How does an antibody grip a surface where greasy side chains, exposed backbone and charged groups lie side by side? That is the problem posed by this bacterial transcriptional antiterminator, whose site consists of β-strands and a short loop carrying a glutamate. All the structures and outcomes that follow are computed predictions, and none has been checked in the laboratory.

The target: MDSYRPIACDLHDYLEIACLYRYRLLLELEDGVRFEAEARTTHTRAVRPGGGKEEYLEVAVEGATLLLRLDRLLAITALTEAALFGRIRLREEACSRASGMPSSHLGN

The starting antibody Fv: VH: QVQLVQSGAEVKKPGASVKVSCKAFGYTFKYSSIHWVRQAPGQGLEWVGWIIIFNGLTNYAQKFQGRVTMTRDTSISTAYMELSRLRSDDTAVYYCARRDLVRLITDIWGQGTMVTVSS VL: DIQMTQSPSSVSASVGDRVTIACRASESVSNYLNWYQQRPGKAPQLLIYAASNLGSGVPSRFSGSGSGTDFTLTINSLQPEDFATYYCQQELGARRTFGGGTKLEIK

Predicted complex (target, then binder):
């Protein structure tokens, strides 16, 4: 369940644009968390045996650095004036269960 | 009604620790951060630190590094500030304040918790 | 850390007066500057955010201006409830800092 799930290759262009221009982004996480951050750069980290890679967006939140796994981002929205894109969905939104509540996530 | 309710006044001896709680009502706790700000009697406001609720990331003023710990329990919408190795000059009212991480405003303050450190 | 200097430390004024309070940062904070009002015995309240934006419910007689290192809070036509202490705070750095405060007293 915690295995990294790469985002579609064509979606990386939006992240590159956001980082190049240091966009203010509204970030929506898969667990429903929303917050504003400034895009900085992306990182790739090799995972241990299994050979896969995890990709991260580095952002500034409240002046502090935060690394966000790309596969845990639901959507990004460029808030910077005259930005080249609006809201871009990176993942499908998780469905609520019949019991009705998304649980809080343990992720980073 | 959006509000923050803090724990009651504390009297401590030098060298002890204090843990102040800040319970949130009426808003989505995990979309926020909590700032802690103190005010010694007759003095100005001094920022102590913040905690981002959804991931627990913290940042502390330099003078409190190593003595302050900020935590939260999302299941009860409560943030905590613990200050150790108390000194008489830690006597102050300690406030918590909600910062909305979507609107980027710090607009809701708790009532304050008086912490008195006396020998 | 970014140091914030307020002036004056106190000011006496009458109802109806115009008052200005200055705040200077030791390095540029762009527009990441807030103003708070604190009445005696009360918690602080947000007055201005992002240098010039009024907080919710704040009367239009309050205004903020400036960017970079020099900021001003202006109160036009002072009212009795405005006698309080005013603090600026920078939020460009992860570590926030407050100014020393300006006490506004009735003359």

H: and L: mark the binder's heavy and light chains, and residues without a prefix belong to the target. Numbering is sequential along each chain, not by an antibody scheme.

At the start, H:F54 rests on L29, V33 and F35, while H:L101 pairs its backbone with that of E36. H:R99 and L:R96 both form salt bridges with the loop glutamate, E62. This design is our first running best.

## Step 1: H:L101H

In CDR-H3, H:L101 lies against F35 and E62, beside its backbone bond to E36. What is the predicted effect of H:L101H on binding?

Result: Negative, and strongly so. The variant cannot be placed reliably on the target. A polar ring may be a poor substitute for leucine next to F35.

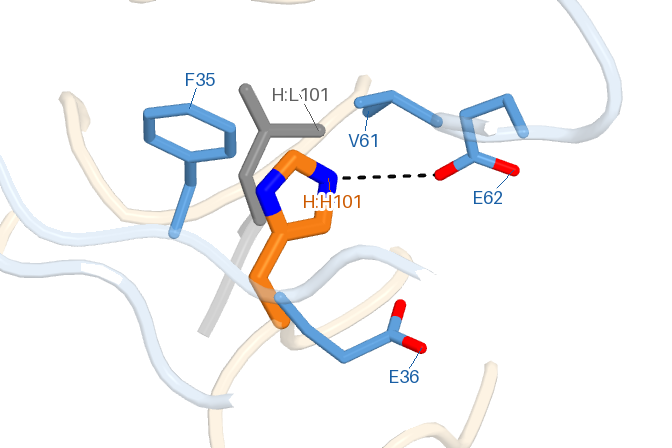
H:L101H beside F35, E36, V61 and E62, with the old side chain gray, the new one orange and target residues blue. Throughout, dashed lines are the polar contacts of just the one model drawn; the text counts only contacts that most of the models share.

## Step 2: H:Y31H

H:Y31, in CDR-H1, touches G32 and V33 and hydrogen-bonds to the G32 backbone. Should we expect H:Y31H to boost binding?

Result: Yes, a boost is predicted, and this becomes the running best. Histidine keeps the G32 bond, adds one to the R34 backbone and lies against V33 and R34, although H:R99 fits less closely against E62. The smaller polar side chain probably suits the strand's exposed backbone better.

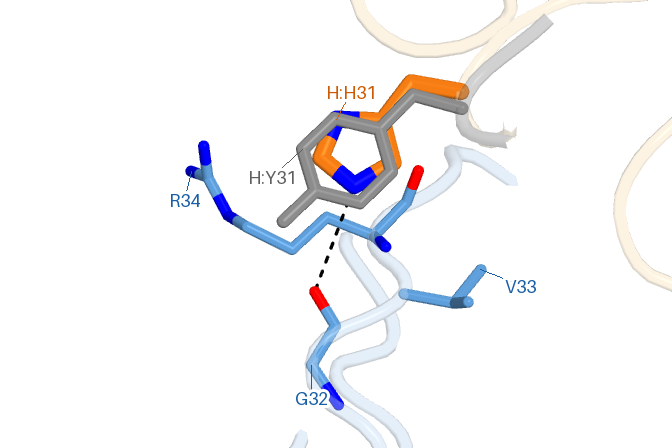
H:Y31H with G32, V33 and R34.

## Step 3: H:H31T and H:L101F

H:H31 now bonds to the backbone of G32 and R34, while H:L101 meets E36 and E62. Does H:H31T with H:L101F make the modelled association less stable?

Result: Yes, it is predicted to be far less stable. No dependable binding arrangement emerges. Threonine may reach the strand poorly, or phenylalanine may crowd its site, but we cannot separate the two.

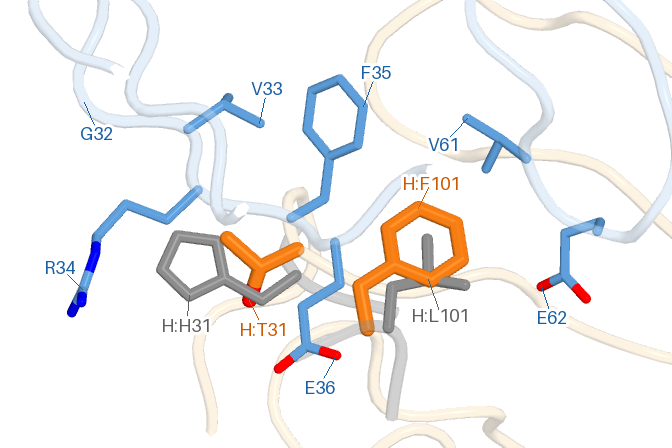
H:H31T and H:L101F with the strand from G32 to E36, plus V61 and E62.

## Step 4: H:I52M and H:L104H

H:I52 in CDR-H2 contacts V61 and E62, and H:L104 in CDR-H3 leans on E36. Do H:I52M and H:L104H give better predicted affinity than the running best has?

Result: No, predicted affinity is poorer. Histidine hydrogen-bonds to both the backbone and side chain of E36, while methionine keeps V61 but loses E62. New hydrogen bonds need not bring a net gain, since polar groups must shed water to form them.

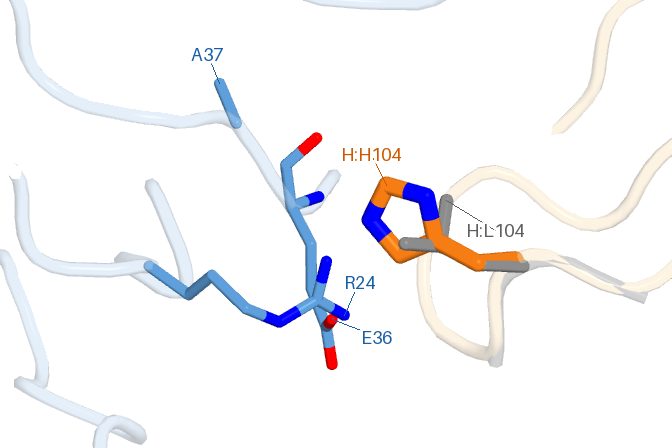
H:L104H near R24, E36 and A37.

## Step 5: H:H31N and H:L57M

H:H31 engages the strand from G32 to R34, whereas H:L57 in CDR-H2 only grazes T65. How is modelled binding affected by H:H31N with H:L57M?

Result: Positively, by prediction, and both mutations enter the running best. Asparagine concentrates on R34, keeping that backbone bond, and methionine settles against L66. Elsewhere, H:H35 gains a hydrogen bond to E62 and L:A94 leaves G63. The new hydrophobic contact may help, but neither mutation can claim the credit alone.

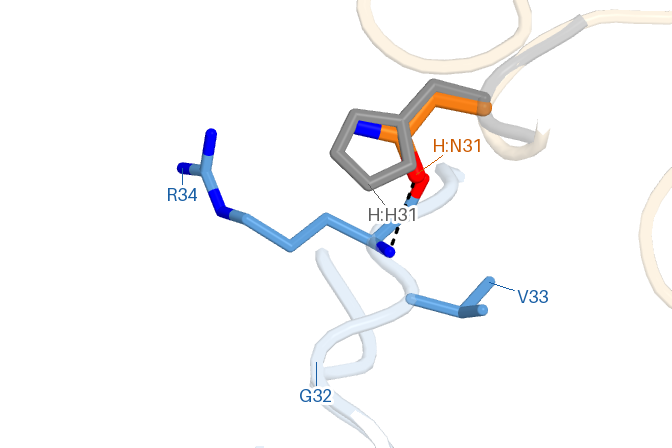
H:H31N alongside G32, V33 and R34.

## Step 6: H:R99F

H:R99, in CDR-H3, pairs its positive charge with E62. How should H:R99F change binding?

Result: It erodes predicted binding. The ring touches E62 but cannot form a salt bridge. H:I52 also loses E62 and H:M57 loses L66, so the cost may combine lost charge pairing with looser packing.

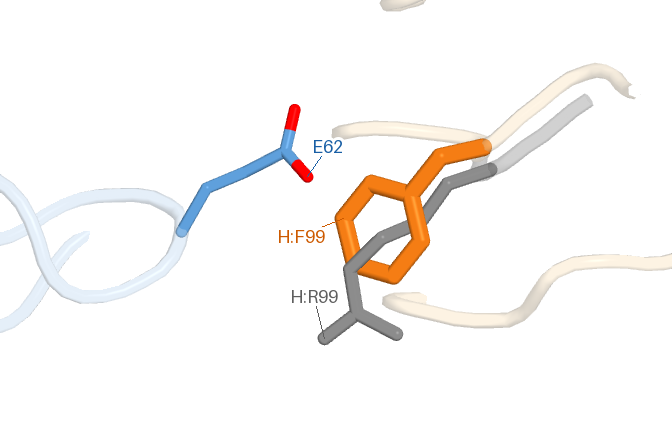
H:R99F next to E62.

## Step 7: H:R99N and L:R96I

Both arginines form salt bridges with E62, and L:R96, in CDR-L3, also bonds to its backbone. What is the predicted effect of H:R99N with L:R96I?

Result: Negative, by a wide margin. The binder's position becomes uncertain. Removing both positive partners plausibly leaves the glutamate with too little compensation for being buried.

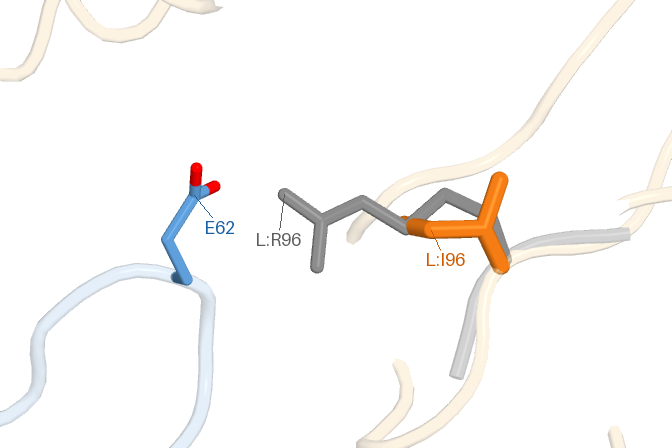
L:R96I near E62, with the variant laid onto the earlier design's pose.

## Step 8: H:R99F and L:E91Y

H:R99 pairs with E62, while L:E91 in CDR-L3 has no consistent target contact. Should we expect a boost from combining H:R99F with L:E91Y?

Result: No, expect little change, and the running best stays. Phenylalanine again touches E62, and tyrosine finds no lasting partner on the target, but this time H:M57 keeps L66. Compared with step 6, L:E91Y appears to offset the loss, perhaps by removing a negative charge that the arginine had balanced.

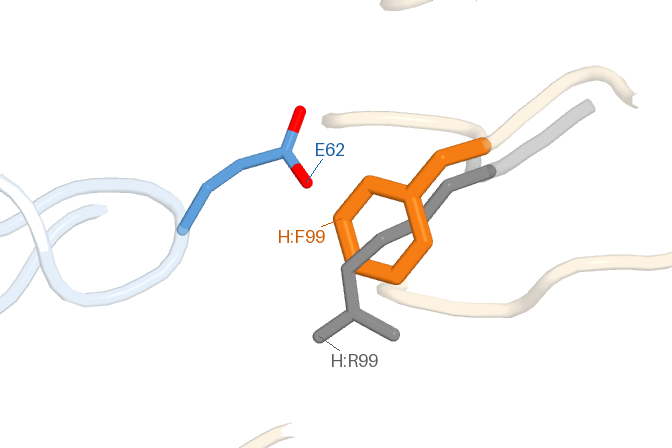
H:R99F and the target's E62.

## Step 9: H:N31V and H:M57F

H:N31 bonds to the R34 backbone, and H:M57 contacts L66. Do H:N31V and H:M57F make the modelled association less stable?

Result: Yes, much less stable in the prediction. Phenylalanine still meets L66, but valine only brushes R34, and H:H35 loses its bond to E62. Valine's inability to make a side-chain hydrogen bond is a likely contributor, though the ring may share the blame.

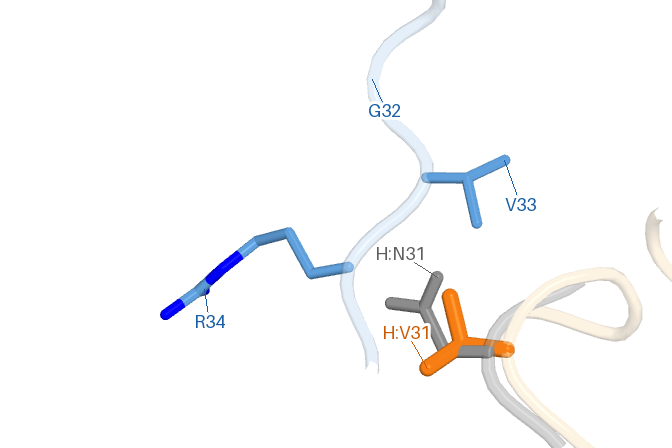
H:N31V beside G32, V33 and R34.

## Step 10: H:S33N and L:A94Y

Two small residues sit by the target loop: H:S33 in CDR-H1 hydrogen-bonds to E62, and L:A94 in CDR-L3 touches A64. Do H:S33N and L:A94Y improve on the running best's predicted affinity?

Result: No, computed affinity is far poorer. With no trustworthy structure to inspect, we can only suspect that one or both larger side chains crowd the loop.

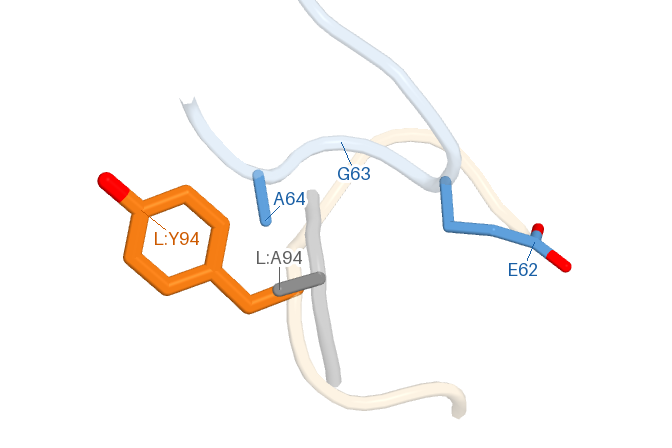
L:A94Y near E62, G63 and A64, with the variant superimposed on the earlier design's pose.

## Step 11: H:I52F and H:R99H

H:I52 sits against V61 and E62, and H:R99 supplies a salt bridge to the latter. How is modelled binding affected by H:I52F with H:R99H?

Result: Very negatively, by prediction. Phenylalanine reaches F35, V61 and L66, while H:M57 loses L66. Histidine, usually uncharged, touches E62 without a salt bridge. The lost charge may matter, and the phenylalanine may be displacing methionine.

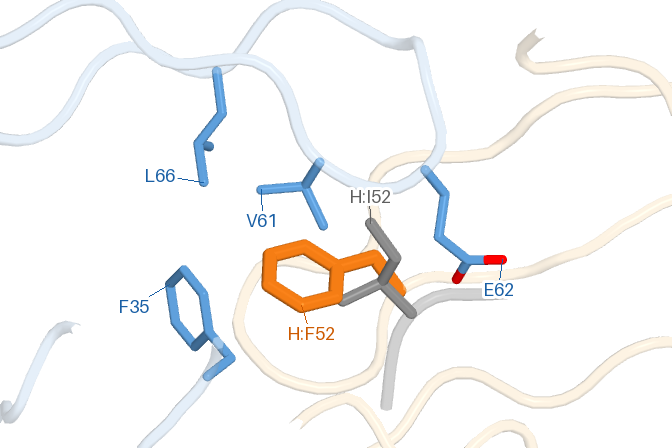
H:I52F among F35, V61, E62 and L66.

## Step 12: H:L101F and L:L92D

H:L101 contacts F35, E62 and the E36 backbone, while L:L92 in CDR-L3 hardly reaches G63. Briefly, how should H:L101F with L:L92D change binding?

Result: The pair sharply erodes predicted binding. Phenylalanine lies against V61 and E62, giving up F35 and the backbone bond, and aspartate makes no sustained contact. H:F54 also loses L29, and H:V102 loses R34. The bulkier ring may pull CDR-H3 off the strand, although its effect is not isolated.

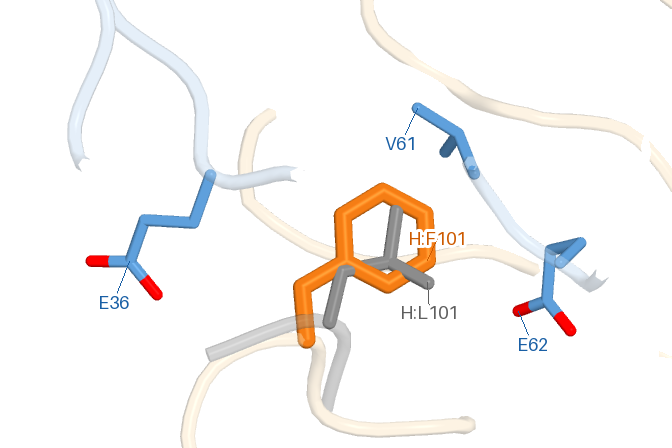
H:L101F with E36, V61 and E62, the old binder laid onto the new pose.

## Step 13: H:S33T and H:R99D

H:S33 offers E62 a hydrogen bond, and H:R99 offers it an opposite charge. What verdict describes the predicted effect of H:S33T with H:R99D?

Result: Negative, and heavily so. The complex has no convincing predicted geometry. Aspartate would be expected to repel E62, and threonine's extra methyl group may add crowding.

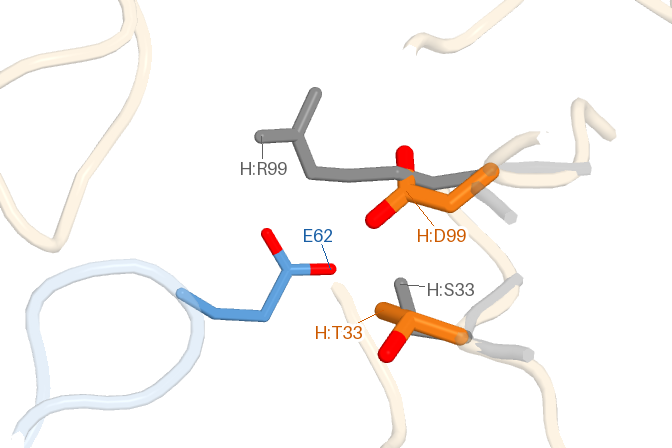
H:S33T and H:R99D around E62, with the variant placed on the earlier design's pose.

## Step 14: H:K30T

H:K30, in CDR-H1, rests against V33. Should we expect H:K30T to boost binding?

Result: No, expect about the same binding, so lysine stays. Threonine only skims V33, while L:A94 regains G63. The lysine contact seems either to contribute little or to be easily offset.

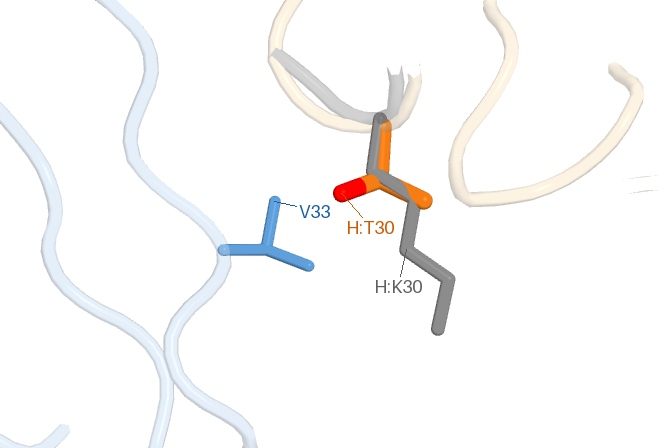
H:K30T beside V33.

## Step 15: H:F54I

H:F54, in CDR-H2, covers a hydrophobic patch made of L29, V33, F35 and L66. Does H:F54I make the modelled association less stable?

Result: Yes, predicted stability falls steeply. The variant has no well-defined placement. Isoleucine is also hydrophobic, so the patch probably needs the reach and flat face of the ring.

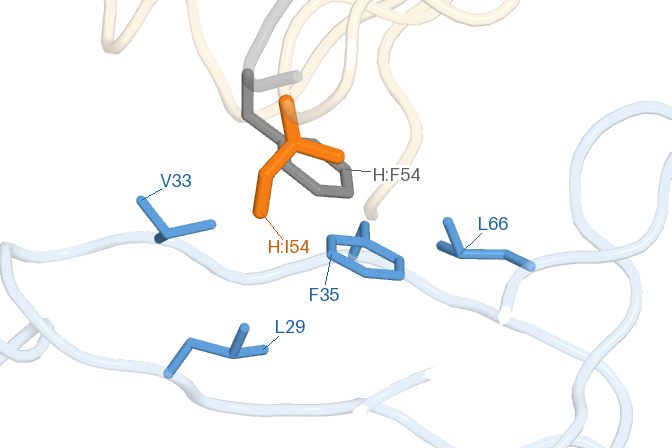
H:F54I with L29, V33, F35 and L66.

## Step 16: H:L101T

Recall that H:L101 touches both F35 and E62 while its backbone bonds to E36. Does H:L101T give better predicted affinity than the running best has?

Result: No, modelled affinity is much poorer. Threonine keeps F35 and the backbone bond but loses E62, and added contacts from H:R99, H:V102 and L:A94 do not rescue it. Leucine's longer, nonpolar side chain appears to matter in its own right.

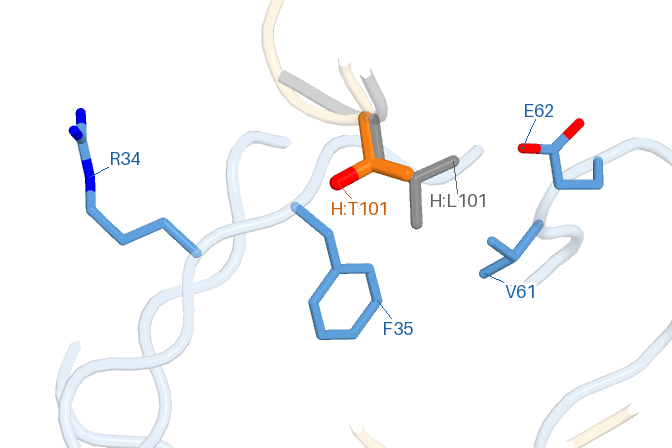
H:L101T near R34, F35, V61 and E62.

## Step 17: H:N55W and H:V102W

H:N55 in CDR-H2 makes only glancing contact with L66, and H:V102 in CDR-H3 lies against R34. How is modelled binding affected by H:N55W with H:V102W?

Result: Negatively, with a large predicted loss. H:W55 spreads across L29, F35, L66 and L68, H:W102 meets L26 instead of R34, and H:K30 gains a salt bridge to D31. However, H:F54 loses F35, H:N31 no longer nestles against R34, and H:H35 loses its E62 bond. The large rings seem to gain contacts at the expense of better ones.

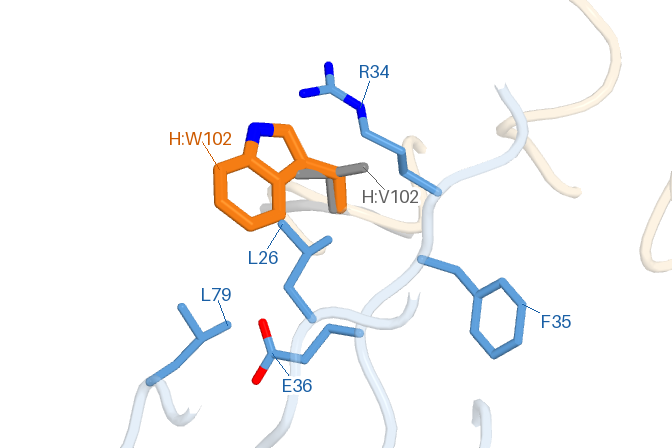
H:V102W with L26, R34, F35, E36 and L79.

## What does this target want?

The best design comes from step 5. It carries H:Y31N and H:L57M and is predicted to bind far better than the start, with moderate confidence in the modelled interface.

Its sequence: VH: QVQLVQSGAEVKKPGASVKVSCKAFGYTFKNSSIHWVRQAPGQGLEWVGWIIIFNGMTNYAQKFQGRVTMTRDTSISTAYMELSRLRSDDTAVYYCARRDLVRLITDIWGQGTMVTVSS VL: DIQMTQSPSSVSASVGDRVTIACRASESVSNYLNWYQQRPGKAPQLLIYAASNLGSGVPSRFSGSGSGTDFTLTINSLQPEDFATYYCQQELGARRTFGGGTKLEIK

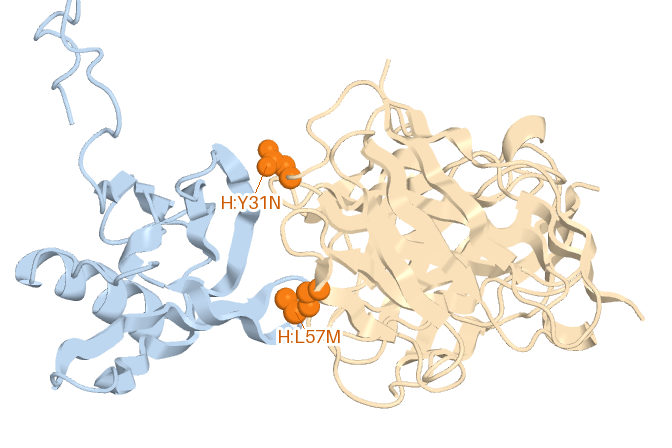
The whole final complex, with the target pale blue, the binder pale orange and the side chains that differ from the start as orange spheres.

On the hydrophobic patch, the predictions favor an aromatic ring at H:F54. They also favor methionine at H:M57 against L66, though it is only seen alongside H:N31. Along the exposed strand, they favor a compact hydrogen-bonding side chain, H:N31 or H:H31, at the R34 backbone. They strongly favor leucine at H:L101, where it spans F35 and E62 and pairs its backbone with E36.

Around E62, the predictions favor positive charges at H:R99 and L:R96, hydrogen bonds from H:S33 and H:H35, and probably a small neighbor at L:A94. There is some latitude: H:R99F is tolerated when L:E91Y accompanies it, and back on the strand, so is H:K30T.

They argue against polar replacements for H:L101 and against shrinking H:F54. The paired mutations suggest, less directly, avoiding a negative charge facing E62, the loss of both its arginine partners, and bulky rings that add contacts while disturbing those already in place.